# Designing a minibinder against a DUF4387 protein

The target is a DUF4387 domain-containing protein from Pseudomonadota, possibly a single domain of the full protein. The binding site lies mostly on its beta strands and an adjoining loop.

Target sequence: MSGQPQKLRELAKIVRSKNAGPFRLTFDILFADRKAFEVVRDARAITREAVARAYKIREDQISSIYEIPTGNAFKVTLHRPVVQGAMGETDVYGCQQHVPLLDLPVARG

The starting design is a 67-residue minibinder: SLAERYYMEIVDNFLAVDPDREPEKAAAVERYQRALQRILDEAGGMSDAETARRLAALLAEVERDLQ

Structure prediction before any mutation:
Amino acid sequence: MSGQPQKLRELAKIVRSKNAGPFRLTFDILFADRKAFEVVRDARAITREAVARAYKIREDQISSIYEIPTGNAFKVTLHRPVVQGAMGETDVYGCQQHVPLLDLPVARG
Amino acid sequence: SLAERYYMEIVDNFLAVDPDREPEKAAAVERYQRALQRILDEAGGMSDAETARRLAALLAEVERDLQ
Repeated sequence: MSGQPQKLRELAKIVRSKNAGPFRLTFDILFADRKAFEVVRDARAITREAVARAYKIREDQISSIYEIPTGNAFKVTLHRPVVQGAMGETDVYGCQQHVPLLDLPVARG
Repeated sequence: SLAERYYMEIVDNFLAVDPDREPEKAAAVERYQRALQRILDEAGGMSDAETARRLAALLAEVERDLQ
């Protein structure tokens, strides 16, 4: 819908987190089709600046943002110790650590 | 479908690569993405069975190199 702001949760099929060793947390963001992926990519919704703002961290605490265009996917990796300290103990390794990504704004693009 | 399953397995292998720690595998992902894109571009001119066969062959290569 042209002109309406969207959130990543409205466009992504799967957003999930995994441990990337003891000090890094990674997120897979998968889209159901190429159009949804391109909307997000072209809007520049998943950038170091946007992710840093969403997690209230510095950009240098983002290890990588990896694009896999043929798979309609992004992979975002953060330094774990900062994120771990901000969450409750039951959330340290839980699925809720990806929640700030779900609310990333996706401008009409 | 079988083609969709092979496609998703290939993508899962790409997502398993840590580009910060495994730069050689990340470089391989770049090459395999181009190979995957060629299959996807050609799929409209192939049967579903042929597309699945091409994807299965690519998956075998990907598994050998990335796992």

The binder meets the target with its first helix, its second helix and the loop between them. Each variant below is made from the best design so far and compared with it. All structures and effects on binding are computed, and none has been measured.

## 1. What does L to F at position 15 do?

The variant is far less likely to bind, by the model. In the binder's first helix, L15 nestles against target residues D28, L30 and I68, while its backbone hydrogen-bonds to K75. With phenylalanine, the model cannot place the binder reliably. The rigid ring may fit this spot poorly, and leucine stays.

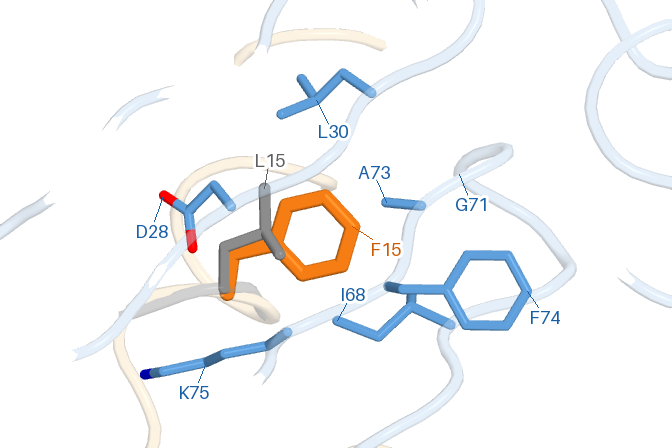
L to F at position 15, overlaid on the earlier pose, with the old side chain gray, the new one orange and target residues including D28, L30 and I68 blue. The close-ups each come from a single predicted structure, whose polar contacts are dashed; a bond that most other predictions lack is treated as absent in the text.

## 2. How about L to T at position 15?

The calculation strongly disfavors it and finds no convincing complex. Threonine is shorter and more polar than leucine, so it probably cannot cover the target's L30 and I68 as well. Its branching near the backbone also makes it less suited to a helix.

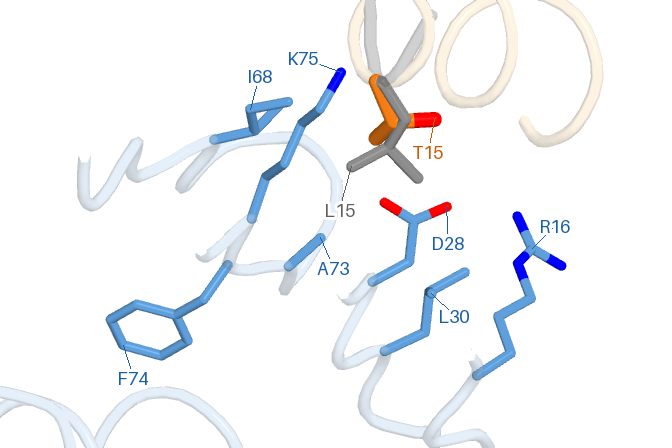
L to T at position 15, overlaid on the earlier pose beside target D28, L30 and I68.

## 3. What follows from Q to E at position 37?

The modelled interaction gets weaker. Q37, in the binder's second helix, rests against T70 in the target's loop. Glutamate has nearly the same shape but adds a negative charge and cannot donate a hydrogen bond. Either difference could matter, but the variant's placement is too uncertain to tell.

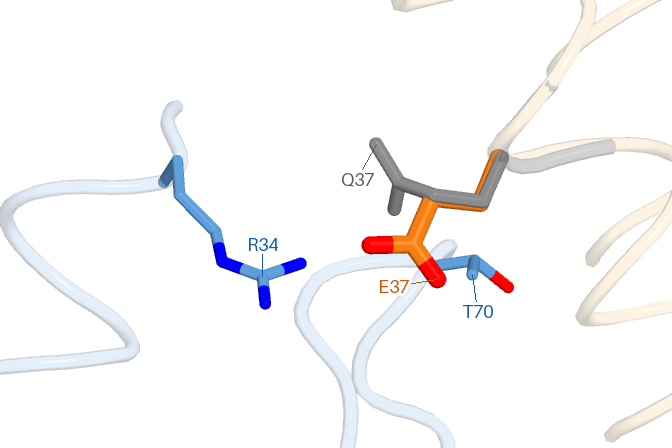
Q to E at position 37, overlaid on the earlier pose with target R34 and T70.

## 4. Does D to N at position 18 matter?

It is predicted to be very damaging. D18, in the binder's loop, forms a salt bridge with target R24. Asparagine keeps the size and removes the charge, and no dependable pose emerges. Losing that charge pairing is a plausible cause. The starting design remains the best so far.

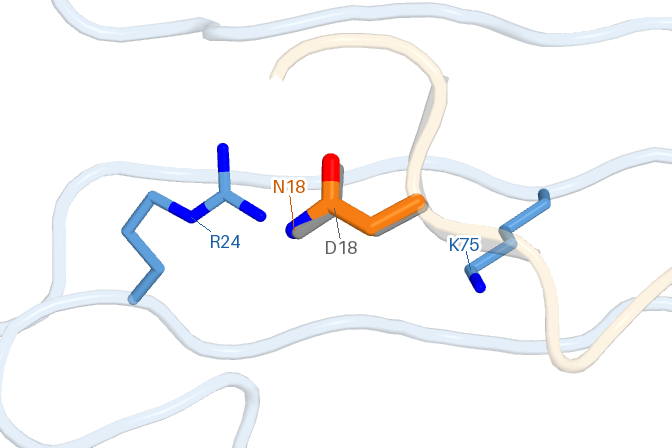
D to N at position 18, overlaid on the earlier pose with target R24 and K75.

## 5. What about R to E at position 5 with D to E at position 12?

The calculation favors the pair, and this becomes the best design so far. Both positions are in the binder's first helix. Position 5 has no lasting target contact before or after, and position 12 keeps its salt bridge with target R16.

Glutamate's extra reach may ease that bridge, while the charge reversal at position 5 may suit a site rich in arginine and lysine. Neither substitution can be credited alone.

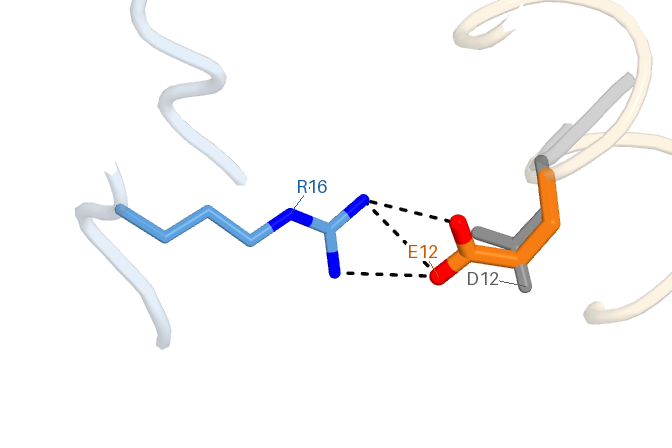
D to E at position 12, with target R16.

## 6. How does Q to H at position 33 fare?

Binding becomes much less likely, by the model. From the second helix, binder Q33 lies against target I68 and T70 and hydrogen-bonds to both the backbone and side chain of T70. Histidine leaves the binder without a well-defined position, perhaps because its ring cannot reproduce the geometry of the flexible amide.

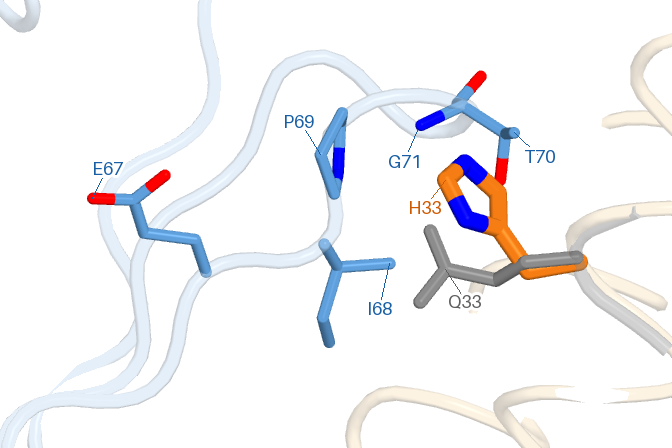
Q to H at position 33, overlaid on the earlier pose near target I68, P69 and T70.

## 7. What comes of R to M at position 21 with Y to F at position 32?

The modelled interaction gets much stronger, and both substitutions are carried forward. R21, in the binder's loop, puts a positive charge close to target R24. Methionine is neutral and only grazes that arginine, so relief of repulsion is a reasonable explanation.

Position 32, in the second helix, makes no sustained target contact with either ring. It could still contribute through the binder's own fold, and this variant does not separate the effects.

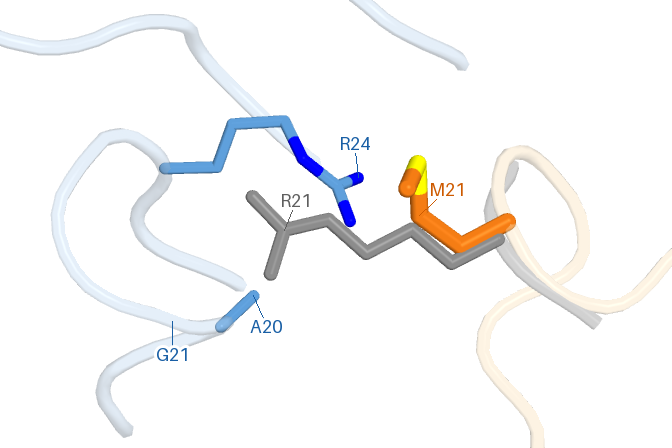
R to M at position 21, with target A20, G21 and R24.

## 8. What happens with L to Q at position 15 and A to Y at position 16?

This pair is heavily disfavored by the calculation. Glutamine puts a polar group where leucine meets target L30 and I68. Next door in the first helix, bulky tyrosine replaces an alanine that just brushes target K18. The model settles on no clear arrangement, and either lost hydrophobic contact or crowding could be responsible.

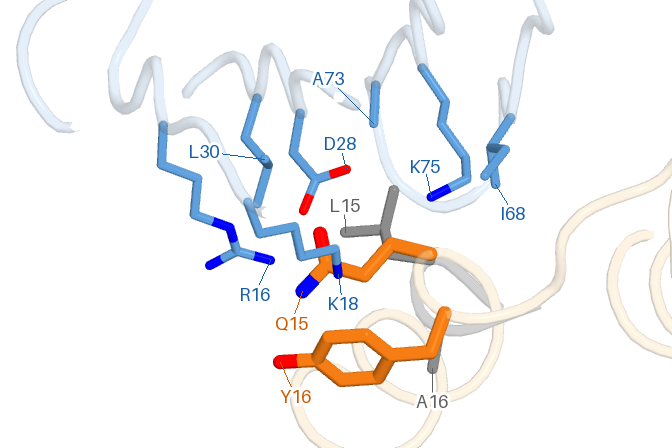
L to Q at position 15 and A to Y at position 16, overlaid on the earlier pose near target K18, L30 and I68.

## 9. And L to M at position 15 with D to N at position 18?

Together they are predicted to be highly damaging. Methionine keeps contact with target D28 and I68 and the backbone bond to K75, but trades L30 for packing against A73 and K75. Binder N18 loses the salt bridge to target R24 and only skims A20. The binder's D20 loses its bridge to R24 too.

Since D to N at position 18 is strongly disfavored alone in variant 4, it may explain much of this result, leaving methionine's own effect unknown.

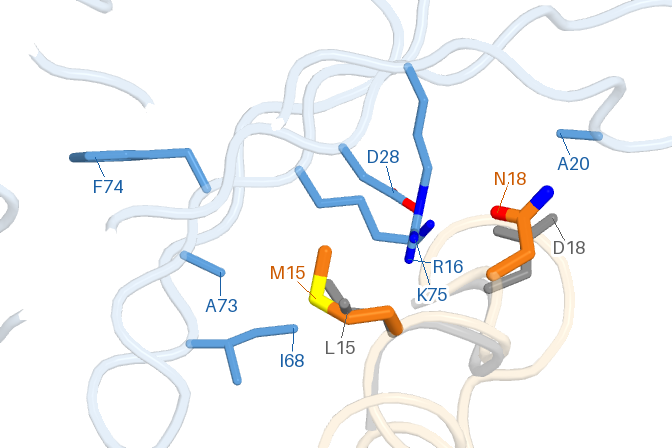
L to M at position 15 and D to N at position 18, with target residues including A20, D28, I68 and K75.

## 10. What is the effect of D to F at position 20?

The modelled interaction weakens sharply. In the binder's loop, D20 forms a salt bridge with target R24 and hydrogen bonds with S63 and S64. Phenylalanine still leans on R24 and S63 but makes none of those polar bonds. Simple packing appears to be a poor replacement for them.

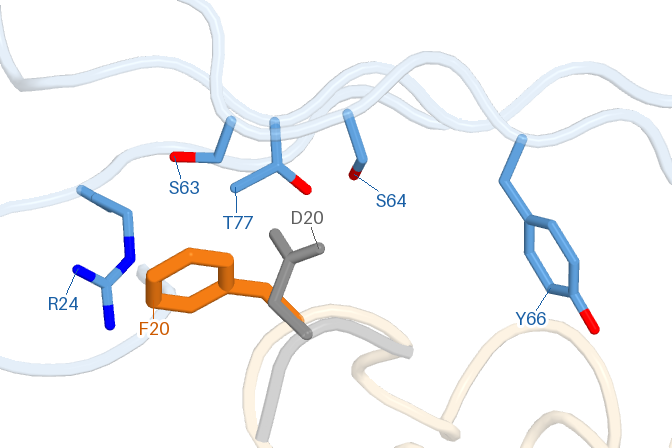
D to F at position 20, with target residues including R24, S63 and S64.

## 11. Does M to Q at position 8 change anything?

Yes, the model makes this variant far less likely to bind. M8, in the binder's first helix, has only glancing contact with target L30, yet glutamine leaves the complex without a trustworthy pose. So light a contact does not explain so large an effect.

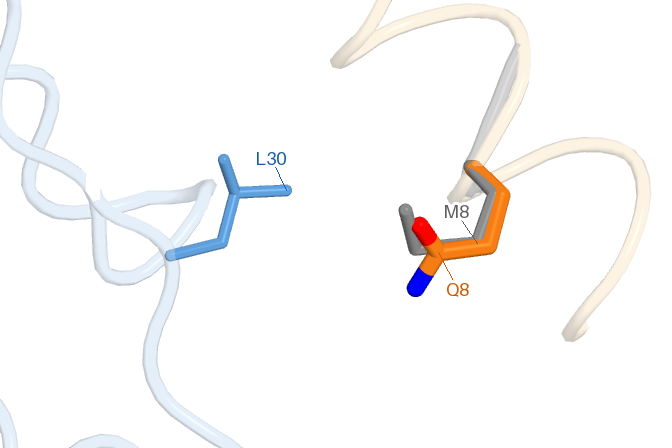
M to Q at position 8, overlaid on the earlier pose beside target L30.

## 12. What do E to R at position 9 and E to D at position 12 do together?

The calculation disfavors them. Position 9, in the first helix, has no persistent target contact either way, and position 12 still pairs with target R16. Binder V17 even gains a backbone hydrogen bond to target K75, so the contacts offer no clear cause. The shorter acid or the added positive charge might be responsible.

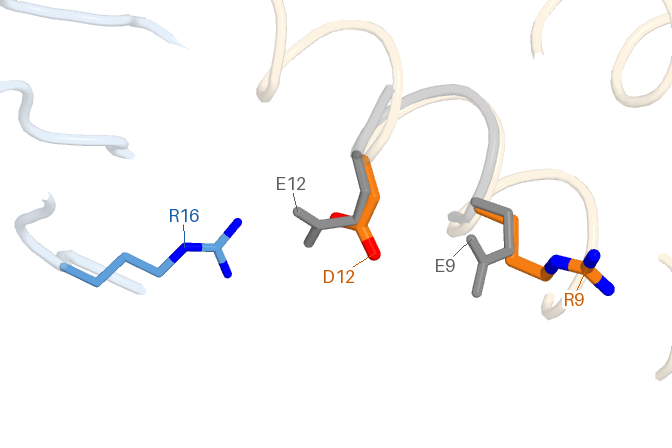
E to R at position 9 and E to D at position 12, with target R16.

## 13. How does D to N at position 20 turn out?

The substitution is predicted to be severely damaging. Asparagine could in principle still hydrogen-bond to target S63 and S64, but it cannot form the salt bridge with R24, and the binder's placement becomes uncertain. Taken with the phenylalanine result, this suggests that the negative charge matters here.

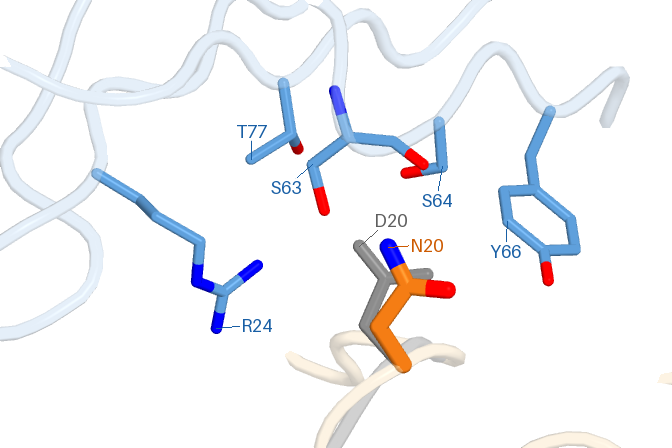
D to N at position 20, overlaid on the earlier pose near target R24, S63 and S64.

## 14. What about E to H at position 12 with F to K at position 14?

By the model, binding is much less likely. Histidine removes the acid that pairs with target R16, and lysine puts a charge where the binder's F14 lies against hydrophobic target I68. No reliable complex is predicted, and either of these first-helix substitutions could account for that.

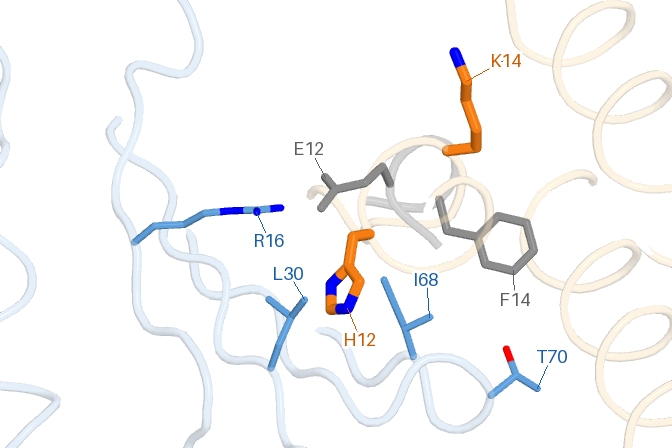
E to H at position 12 and F to K at position 14, overlaid on the earlier pose near target R16 and I68.

## 15. Does D to E at position 18 make a difference?

It does: the calculation strongly disfavors it. Glutamate retains the charge that binder D18 offers to target R24, yet the model cannot dock the variant with confidence. Alongside the asparagine result, this implies that position 18 needs both the charge and the short reach of aspartate.

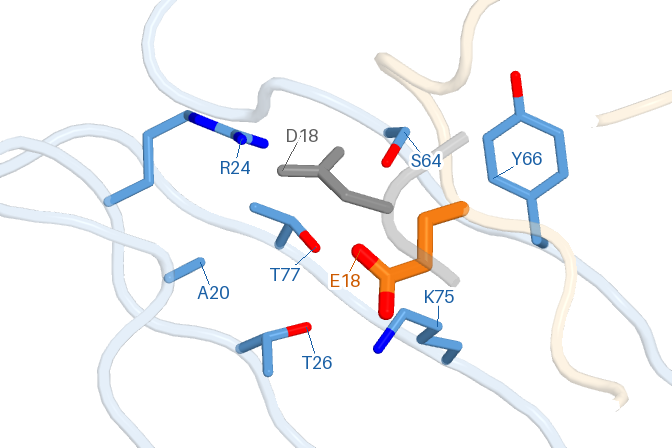
D to E at position 18, overlaid on the earlier pose near target R24, Y66 and K75.

## 16. What results from A to S at position 16 with L to S at position 36?

The modelled interaction becomes far weaker. Serine at position 16 brushes target K18 much as alanine does. In the second helix, serine at position 36 loses leucine's contact with target T70. That loss is the visible suspect, although serine at either position could also destabilize its helix.

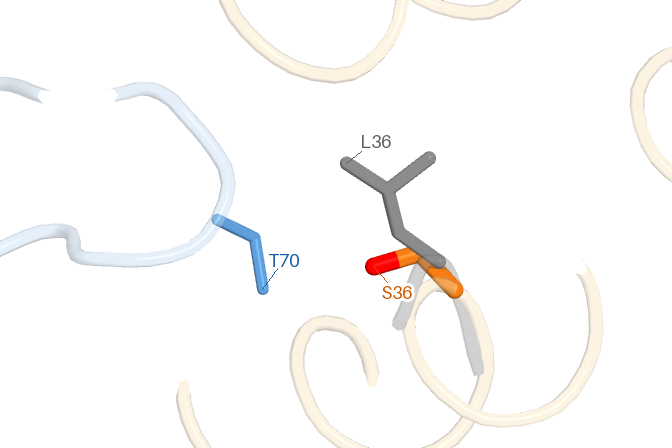
L to S at position 36, with target T70.

## 17. How do E to D at position 12 and V to T at position 29 fare?

The combination is predicted to do considerable damage. The salt bridge from position 12 to target R16 survives. In the second helix, threonine makes faint contact with target Y66, where valine has no regular target partner. These small shifts do not account for the result, and the best design so far is still variant 7.

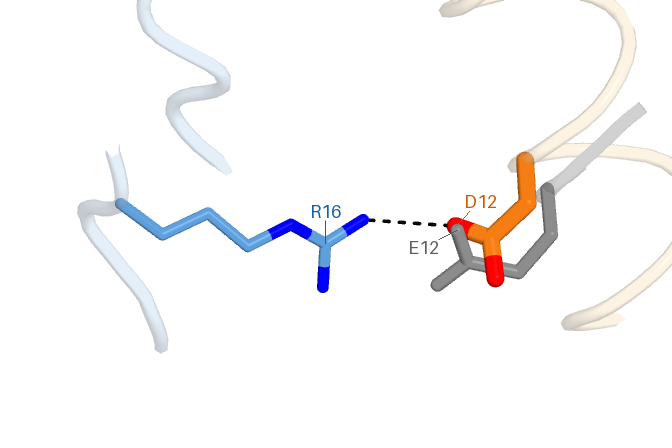
E to D at position 12, with target R16.

## 18. What does P to I at position 19 do?

It is predicted to be advantageous, and it is kept. Like proline, isoleucine in this binder loop sits against target Y66 and K75. The gains appear nearby: binder L15 adds a backbone hydrogen bond to target K18 and packing against K75, while binder V17 gains a backbone bond to K75. Removing proline's constraint may let the loop and helix end settle more closely onto the target.

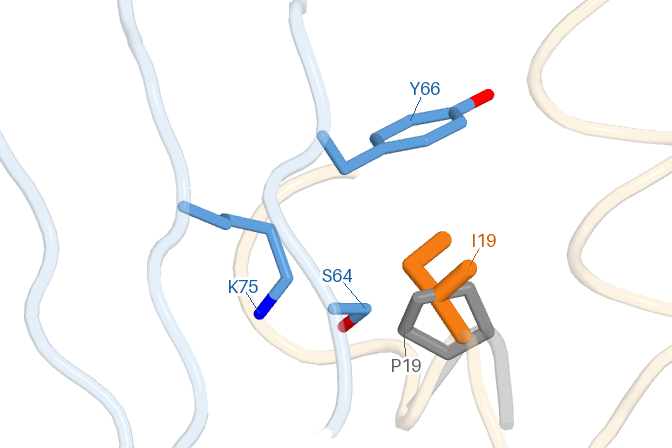
P to I at position 19, with target S64, Y66 and K75.

## The resulting design

Variant 18 is the best overall and is far more likely to bind than the starting design, by the model. It carries R to E at position 5, D to E at position 12, P to I at position 19, R to M at position 21 and Y to F at position 32.

Final sequence: SLAEEYYMEIVENFLAVDIDMEPEKAAAVERFQRALQRILDEAGGMSDAETARRLAALLAEVERDLQ

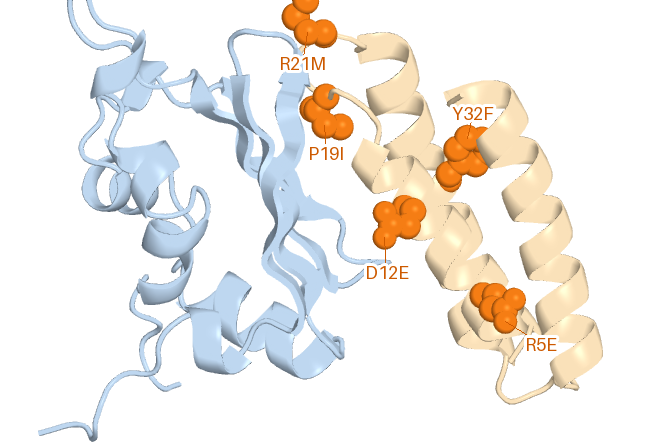
The whole final complex, with the target pale blue, the binder pale orange and side chains that differ from the start as orange spheres.

## What this target wants from a binder

The predictions favor acids facing the target's arginines. Aspartates at binder positions 18 and 20 pair with target R24, and the latter also bonds to S63 and S64. Either acid at position 12 reaches target R16. Glutamate features in the favored designs, though that swap is never tested alone.

Beside these charges, the model favors hydrophobic side chains: leucine at position 15 against target L30 and I68, and isoleucine at position 19 against Y66 and K75. Binder F14 also covers target I68, and M8 is preferred over glutamine despite its light contact.

At the target's loop, binder Y7 and Q33 hydrogen-bond to T70, while V11 and L36 supply packing. In the final model, binder E30 and Q37 also hydrogen-bond to target Y66 and R34, respectively.

The predictions argue against neutralizing either loop aspartate, lengthening the one at position 18, putting an aromatic or polar residue at position 15, or using histidine at 33 or glutamate at 37. They also suggest, from a paired substitution, keeping position 21 free of positive charge next to target R24.